Biochemist: The target is an HNH endonuclease domain-containing protein: MALLKQCSYRGCRKILRDNVKFCDYHQARFELEEKERYKEYQDRRLKDKEKKKQQQFYNSDSWKRVREAVVSDYLGIDIYEYYTTGRIVQGETVHHIIELKDNWSCRLDINNLIYLTERNHRKIHAIYDKSNKDKRIMQDKLFKIINKFQNDFII

The starting nanobody, numbered sequentially along the chain, is: DVQLVESGGGLVQPGGSLRLSCAASGDISRFPSMGWYRQAPGKQRELVATINSLGNTKYADSVKGRFTISRDNAKNTVYLQMNSLRPEDTAVYYCNAKRLTEGVDEINYWGQGTLVTVSS

In silico complex, binder last:
């Protein structure tokens, strides 16, 4: 005669006759909840690894050399501002048009790099964050700006 | 929005000179590109000269060495000095200003044009 046992799931009152921890319903819920917890943990770990990889890249000598070349190629100015307002303003950061997380192989490609003010850099990232469609449209436009600058200044 | 008004056109003999002016209703330093185009009767409008807000200039091959584009930001005016004029320079000359929208679409502004006739 097996001992009677209550389902161990919080708040369940179902009585079990077998040596099992949960009723059939709460066994399924427990397994789903554990799968969801494991997925959340893995997702957090992946984001931490990507952040560390990007930080190591931005500290690298290869990046520092390419950054200096890009700043010189754009005459030290934000060309997005130049073409949209005519203002000549000093840039502050080099932006990857195709982001590091989306295509690592383009990280040092000068044709993937544009020099911007922090204000315009934040504006462009805000557009990227709206949707994948908005992101792709803005990327195509930034490539057009680079091409226009190269043609206008014969780089 | 900017309005462009050309002046300085007229009749001139071959070998003569003219200076075209383009007065803008607003701050021309806002435009990465300003320039002059021309259209002869029955022909397509063609680029003559451009000047950017950094001072770099470009010229059509047919006018290089004879024409000089310049800008005066204080007067919001762009000039075209035309020297050694030839009959083939006869055209309506148009002032142009270009910029991009924040959406990176090209915006062009045009004047009404000024006629230059080079004839003996």
């Amino acid at each position: 005669m097996a001992l009677l046992k209550q389902c161990s799931y919080r708040g369940c009152r179902k009585i079990l006759r077998d040596n099992v921890k949960f009723c059939d319903y709460h066994q399924a819920r427990f397994e789903l909840e554990e799968k969801e917890r494991y997925k959340e943990y893995q997702d957090r770990r992946l984001k931490d690894k990507e952040k560390k990889k990007q930080q190591q890249f931005y500290n690298s000598d290869s990046w520092k050399r390419v950054r200096e070349a890009v700043v010189s190629d754009y005459l030290g100015i934000d060309i997005y501002e130049y073409y949209t307002t005519g203002r000549i303003v000093q840039g502050e950061t080099v932006h990857h048009i195709i982001e590091l997380k989306d295509n690592w192989s383009c990280r040092l490609d000068i044709n993937n790099l544009i020099y911007l003010t922090e204000r315009n850099h934040r504006k462009i990232h805000a557009i990227y964050d709206k949707s994948n469609k908005d992101k792709r449209i803005m990327q195509d436009k930034l490539f057009k700006i680079i091409n226009k600058f190269q043609n206008d200044f014969i780089i | 929005d900017v309005q462009l008004v050309e002046s300085g056109g007229g009749l001139v003999q071959p070998g003569g000179s003219l200076r075209l002016s383009c007065a803008a209703s607003g701050d021309i330093s806002r435009f990465p590109s300003m320039g002059w185009y021309r259209q002869a009767p029955g022909k397509q409008r063609e680029l003559v000269a451009t000047i950017n807000s950094l001072g770099n200039t470009k010229y059509a091959d047919s006018v290089k060495g004879r024409f000089t584009i310049s800008r005066d930001n204080a007067k919001n005016t762009v000039y075209l000095q035309m020297n050694s004029l030839r009959p083939e320079d006869t055209a309506v000359y148009y002032c142009n200003a270009k910029r991009l929208t924040e959406g990176v679409d090209e915006i062009n502004y045009w004047g009404q044009g000024t006629l230059v006739t080079v004839s003996s």

Structural biologist: All structures and binding changes here come from computational predictions, not laboratory measurements.

Biochemist: What does E102→W do in the nanobody's CDR3?

Structural biologist: E102 forms a salt bridge with target K123 and a backbone hydrogen bond to target Y80. With tryptophan, predicted affinity is lower, and no reliable binding arrangement emerges. The large ring may be hard to accommodate.

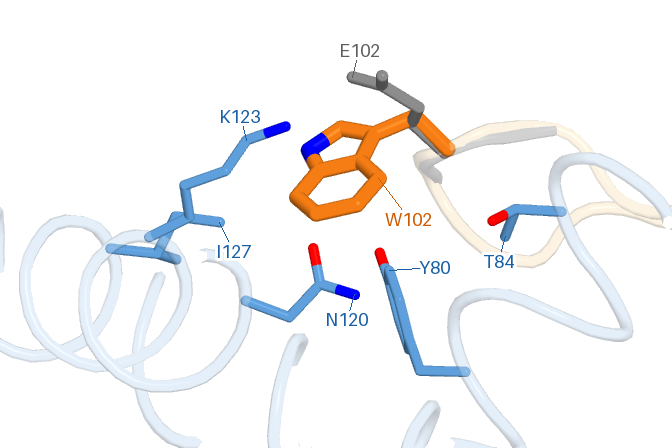
E102→W near target Y80 and K123, with the old side chain gray, the new one orange and target residues blue. These views use one predicted model apiece and draw its polar contacts as dashes; a bond that most other predictions lack is treated as absent in the text.

Biochemist: And E102→P, replacing that same glutamate?

Structural biologist: Proline is predicted to be neutral, so the parent stays. The backbone bond to target Y80 survives without the salt bridge. That suggests the charge is dispensable and tryptophan's problem is bulk.

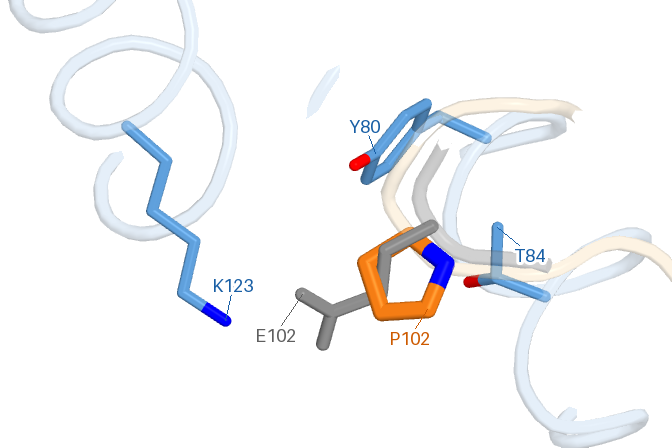
E102→P beside target Y80, T84 and K123.

Biochemist: What about S53→G in CDR2?

Structural biologist: S53 only grazes target Y82, G86 and I88. Predicted affinity is essentially unchanged, and the swap is not kept. Glycine's backbone hydrogen-bonds to Y82, and the serine side chain apparently contributes little.

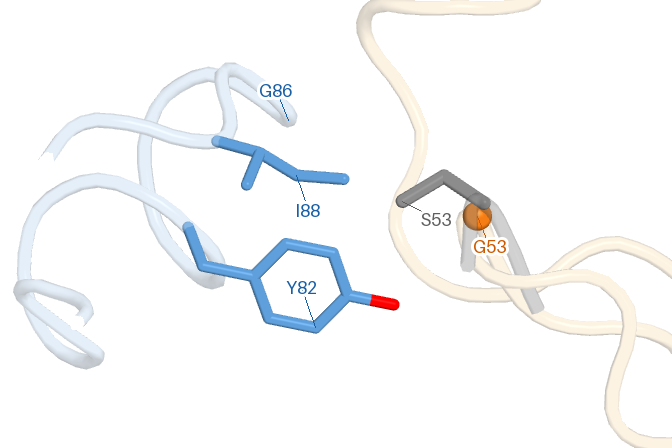
S53→G near target Y82, G86 and I88.

Biochemist: Suppose N56→M is paired with L100→S?

Structural biologist: N56 in CDR2 rests against target F153. L100 in CDR3 packs against target Y83 and I145 and shares a backbone hydrogen bond with Y83. The pair is predicted to destabilize the complex greatly, leaving its geometry uncertain. Losing leucine's hydrophobic surface is a plausible cause, but methionine could contribute.

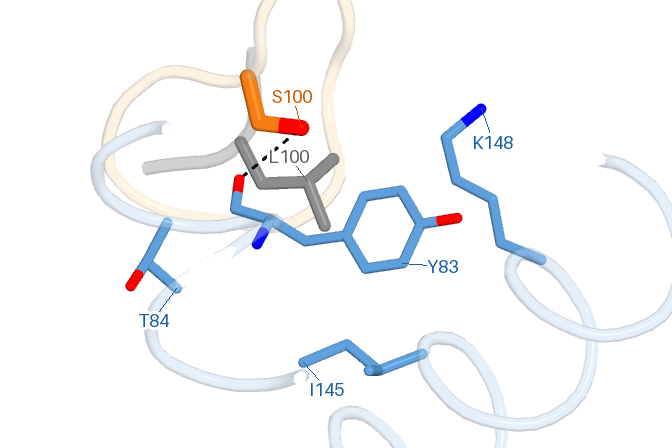
L100→S near target Y83 and I145.

Biochemist: How does S29→F fare together with S53→G?

Structural biologist: S29 in CDR1 brushes target T85 and G86, while S53 skims Y82, G86 and I88. This design is predicted to be deleterious and has no dependable pose. Since S53→G alone appears neutral, suspicion falls on the phenylalanine, perhaps too large for this edge.

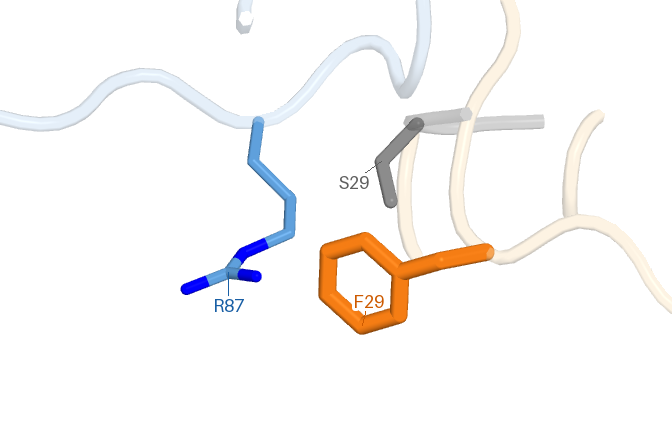
S29→F near target R87, overlaid on the parent's pose.

Biochemist: And P32→L with L54→Q?

Structural biologist: P32 in CDR1 nestles against target Y82, Y83 and G86, its backbone hydrogen-bonding to Y82. L54 in CDR2 contacts target I88 and F153. Predicted affinity is much lower, and the nanobody cannot be placed with confidence. Either losing proline's rigidity or putting an amide against a nonpolar patch could be responsible.

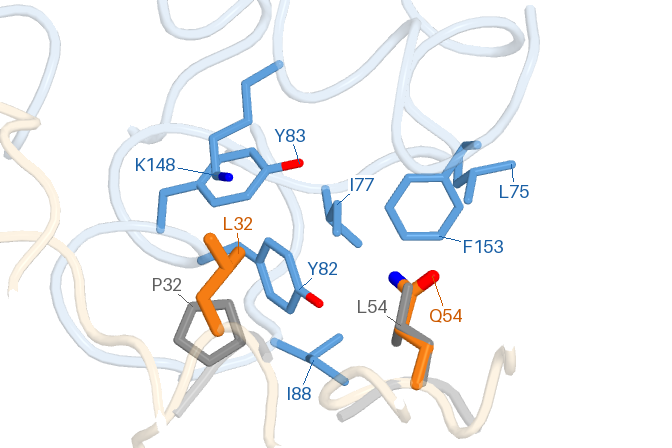
P32→L and L54→Q near target Y82, Y83, I88 and F153, overlaid on the parent's pose.

Biochemist: What happens with S29→L plus L100→Y?

Structural biologist: S29 lightly touches target T85 and G86, and L100 lies against Y83 and I145. Together the swaps are predicted to be strongly deleterious, with no trustworthy arrangement. Crowding at 29 or a poorly placed hydroxyl at 100 might explain it, but the two cannot be separated.

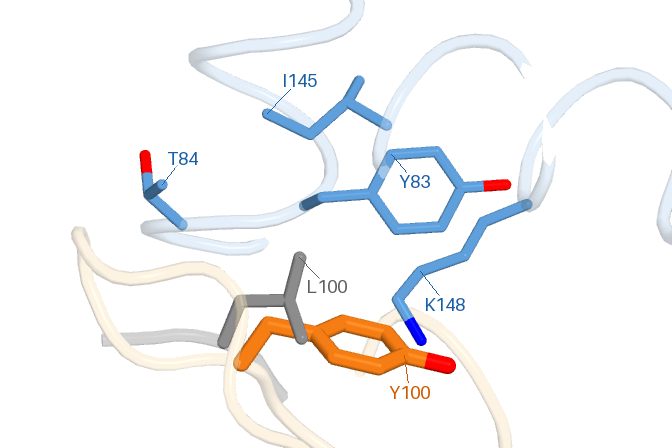
L100→Y near target Y83, I145 and K148.

Biochemist: How about S53→I with V104→M?

Structural biologist: S53 has only glancing contacts around target Y82, while V104 in CDR3 leans on target K141 and I145. The combination is predicted to destabilize the complex severely, and its placement is unresolved. Isoleucine's branching or methionine's length may fit badly, though neither appears alone.

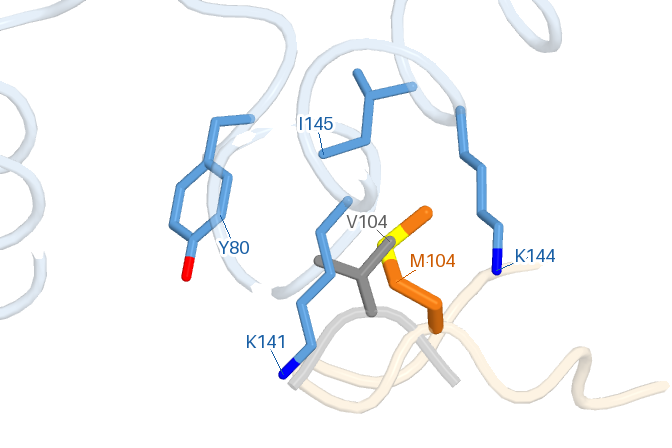
V104→M near target Y80, K141 and I145.

Biochemist: And P32→A with G103→D?

Structural biologist: P32 sits against target Y82, Y83 and G86, and the backbone of G103 in CDR3 hydrogen-bonds to target K141. Predicted affinity is lower, without a reliable pose. Proline restricts the backbone, whereas glycine permits unusual angles, so either swap could disturb a loop's shape.

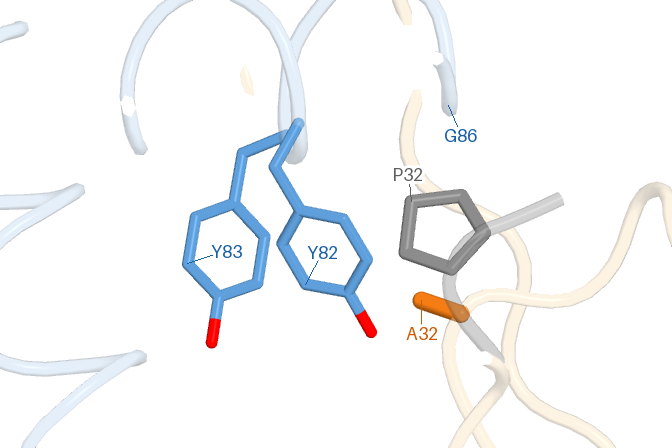
P32→A beside target Y82, Y83 and G86.

Biochemist: What does R99→G do in CDR3?

Structural biologist: R99 makes only faint contact with target Y83 and T84. Glycine is predicted to be deleterious, and the binding geometry becomes uncertain. Such sparse contacts don't explain that, though glycine may loosen the loop.

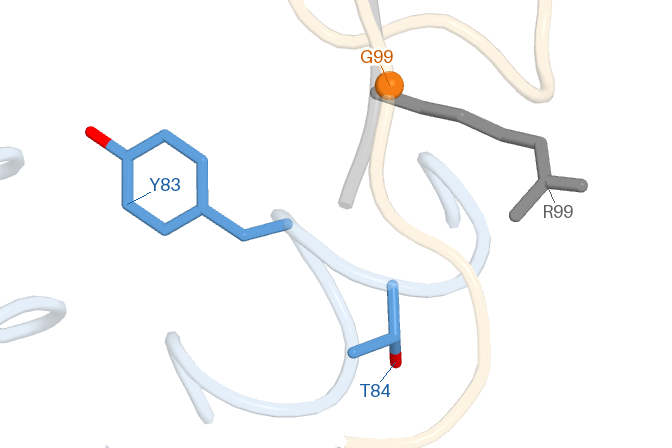
R99→G near target Y83 and T84, overlaid on the parent's pose.

Biochemist: What about N52→F with S53→Q?

Structural biologist: These CDR2 neighbors hardly reach the target: N52 brushes Y82 and F153, and S53 brushes Y82, G86 and I88. Predicted affinity is much higher, and this design becomes the parent. F52 packs against target D152 and F153. Q53 lies against target Y82 and I88, with a backbone hydrogen bond to Y82. The larger side chains probably fill unused space, although their individual shares are unknown.

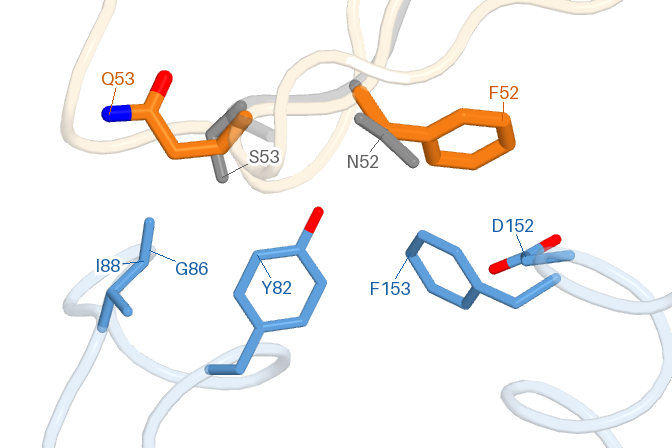
N52→F and S53→Q near target Y82, I88, D152 and F153.

Biochemist: And K98→F in CDR3?

Structural biologist: K98 has no consistent contact with the target. The swap is predicted to stabilize the complex and is carried forward. F98 packs against target K148. An aromatic ring can cover lysine's hydrocarbon stem, and removing a positive charge near that lysine may also help.

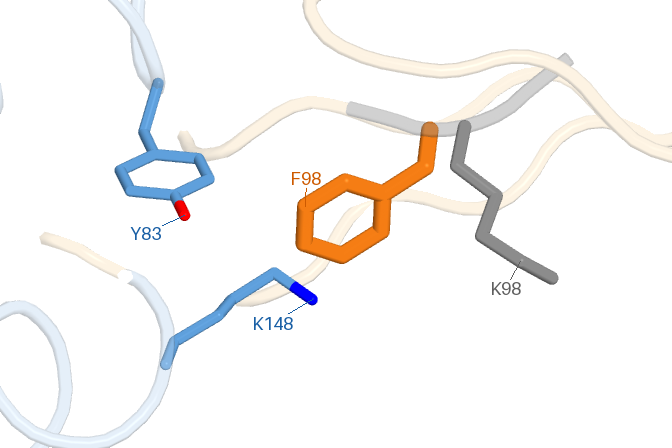
K98→F near target Y83 and K148.

Biochemist: How does V104→L compare?

Structural biologist: In the current parent, V104 touches target Y80, K141 and I145. Leucine is predicted to be beneficial, giving a new parent. It keeps those contacts and reaches target M138 and L142, although the nanobody's L100 loses contact with I145. Leucine seems to fill this largely hydrophobic pocket more fully. The earlier methionine came with S53→I, so it says little about the room available.

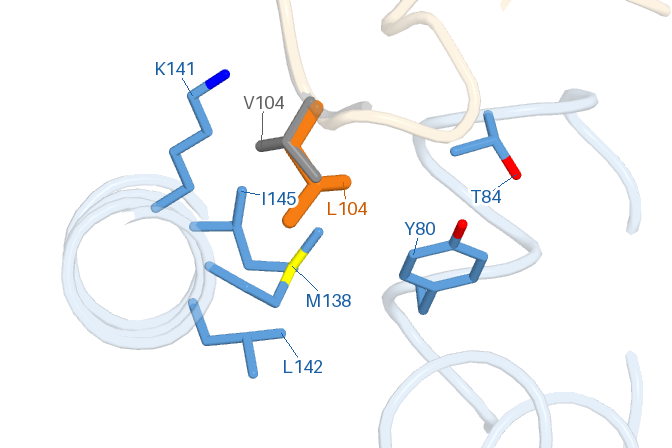
V104→L among target Y80, M138, K141, L142 and I145.

Biochemist: What about L100→F?

Structural biologist: L100 now packs against target Y83 and keeps their backbone hydrogen bond. Predicted affinity stays about level, so leucine remains. F100 preserves both interactions and extends to target I145 and K148. The added contacts bring no evident gain, perhaps because leucine already supplies the packing that matters.

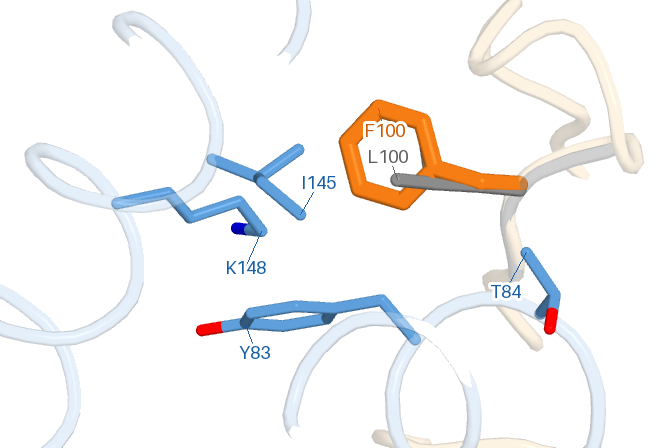
L100→F near target Y83, I145 and K148.

Biochemist: And F52→Y together with L100→F?

Structural biologist: F52 rests on target D152 and F153, and L100 on Y83. The pair is predicted to be neutral and is not adopted. Y52 hydrogen-bonds to D152 and still packs against it, but leaves F153. F100 retains its backbone bond and contacts target Y83, T84, I145 and K148. Since L100→F alone changes little, tyrosine probably trades aromatic packing for a polar bond of similar value.

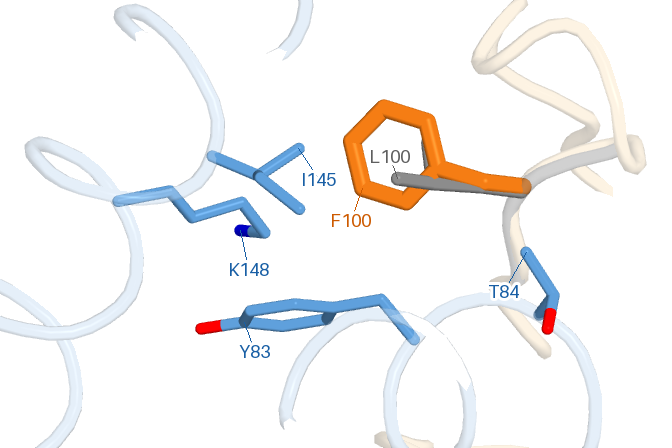
L100→F, from the paired design, near target Y83, T84, I145 and K148.

Biochemist: What does T101→I do in CDR3?

Structural biologist: T101 just grazes target T84. With isoleucine, predicted affinity is lower, so threonine stays. I101 also scarcely touches T84, but its neighbors change: L100 now packs against T84, and E102 hydrogen-bonds to target Y80 through its side chain instead of its backbone. Isoleucine may shift the loop while leaving hydrophobic surface exposed.

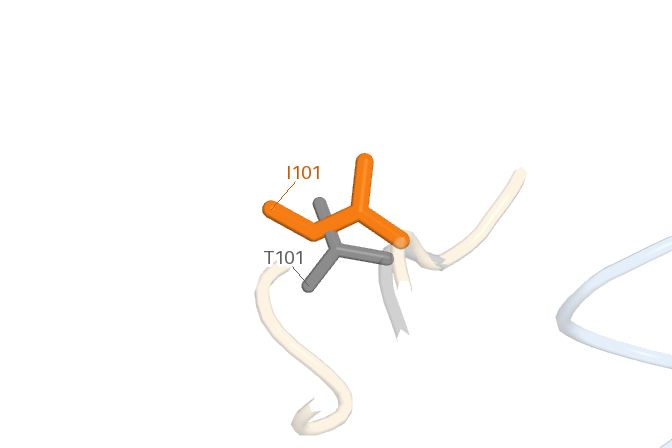
T101→I, with no target residue close enough to be drawn.

Biochemist: Which design is best overall?

Structural biologist: The one carrying N52→F, S53→Q, K98→F and V104→L. Its interface is modelled with confidence, and its predicted affinity is much higher than the starting nanobody's.

Its sequence is: DVQLVESGGGLVQPGGSLRLSCAASGDISRFPSMGWYRQAPGKQRELVATIFQLGNTKYADSVKGRFTISRDNAKNTVYLQMNSLRPEDTAVYYCNAFRLTEGLDEINYWGQGTLVTVSS

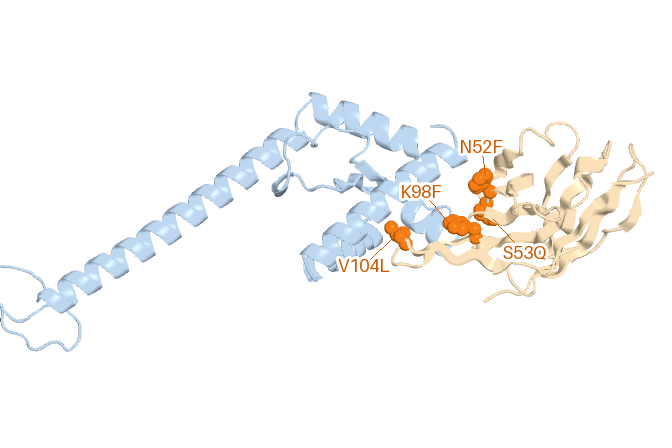
The whole final complex, with the target pale blue, the nanobody pale orange and side chains differing from the start as orange spheres.

Biochemist: So what does this target want from a binder?

Structural biologist: The predictions favor hydrophobic packing around a set of backbone hydrogen bonds. Those bonds run from the nanobody's P32 and Q53 to target Y82, L100 to Y83, E102 to Y80, and G103 to K141.

In CDR2, they favor an aromatic residue at 52 against target D152, paired with glutamine at 53, while L54 covers target I77, Y82, I88 and F153. In CDR3, they favor phenylalanine at 98 against target K148, leucine or phenylalanine at 100, and leucine at 104 in the pocket lined by target Y80, M138, K141, L142 and I145.

Polar contacts complete the modelled interface. The nanobody's N56 and K58 bond to the backbone of target D152 and N151, respectively, and its D105 pairs with target K141. The salt bridge from E102 to target K123 looks optional.

The predictions argue against tryptophan at 102, glycine at 99, isoleucine at 101 and probably bulky residues at 29. Keeping P32, L54 and G103 is prudent, although the evidence against replacing them comes only from paired swaps.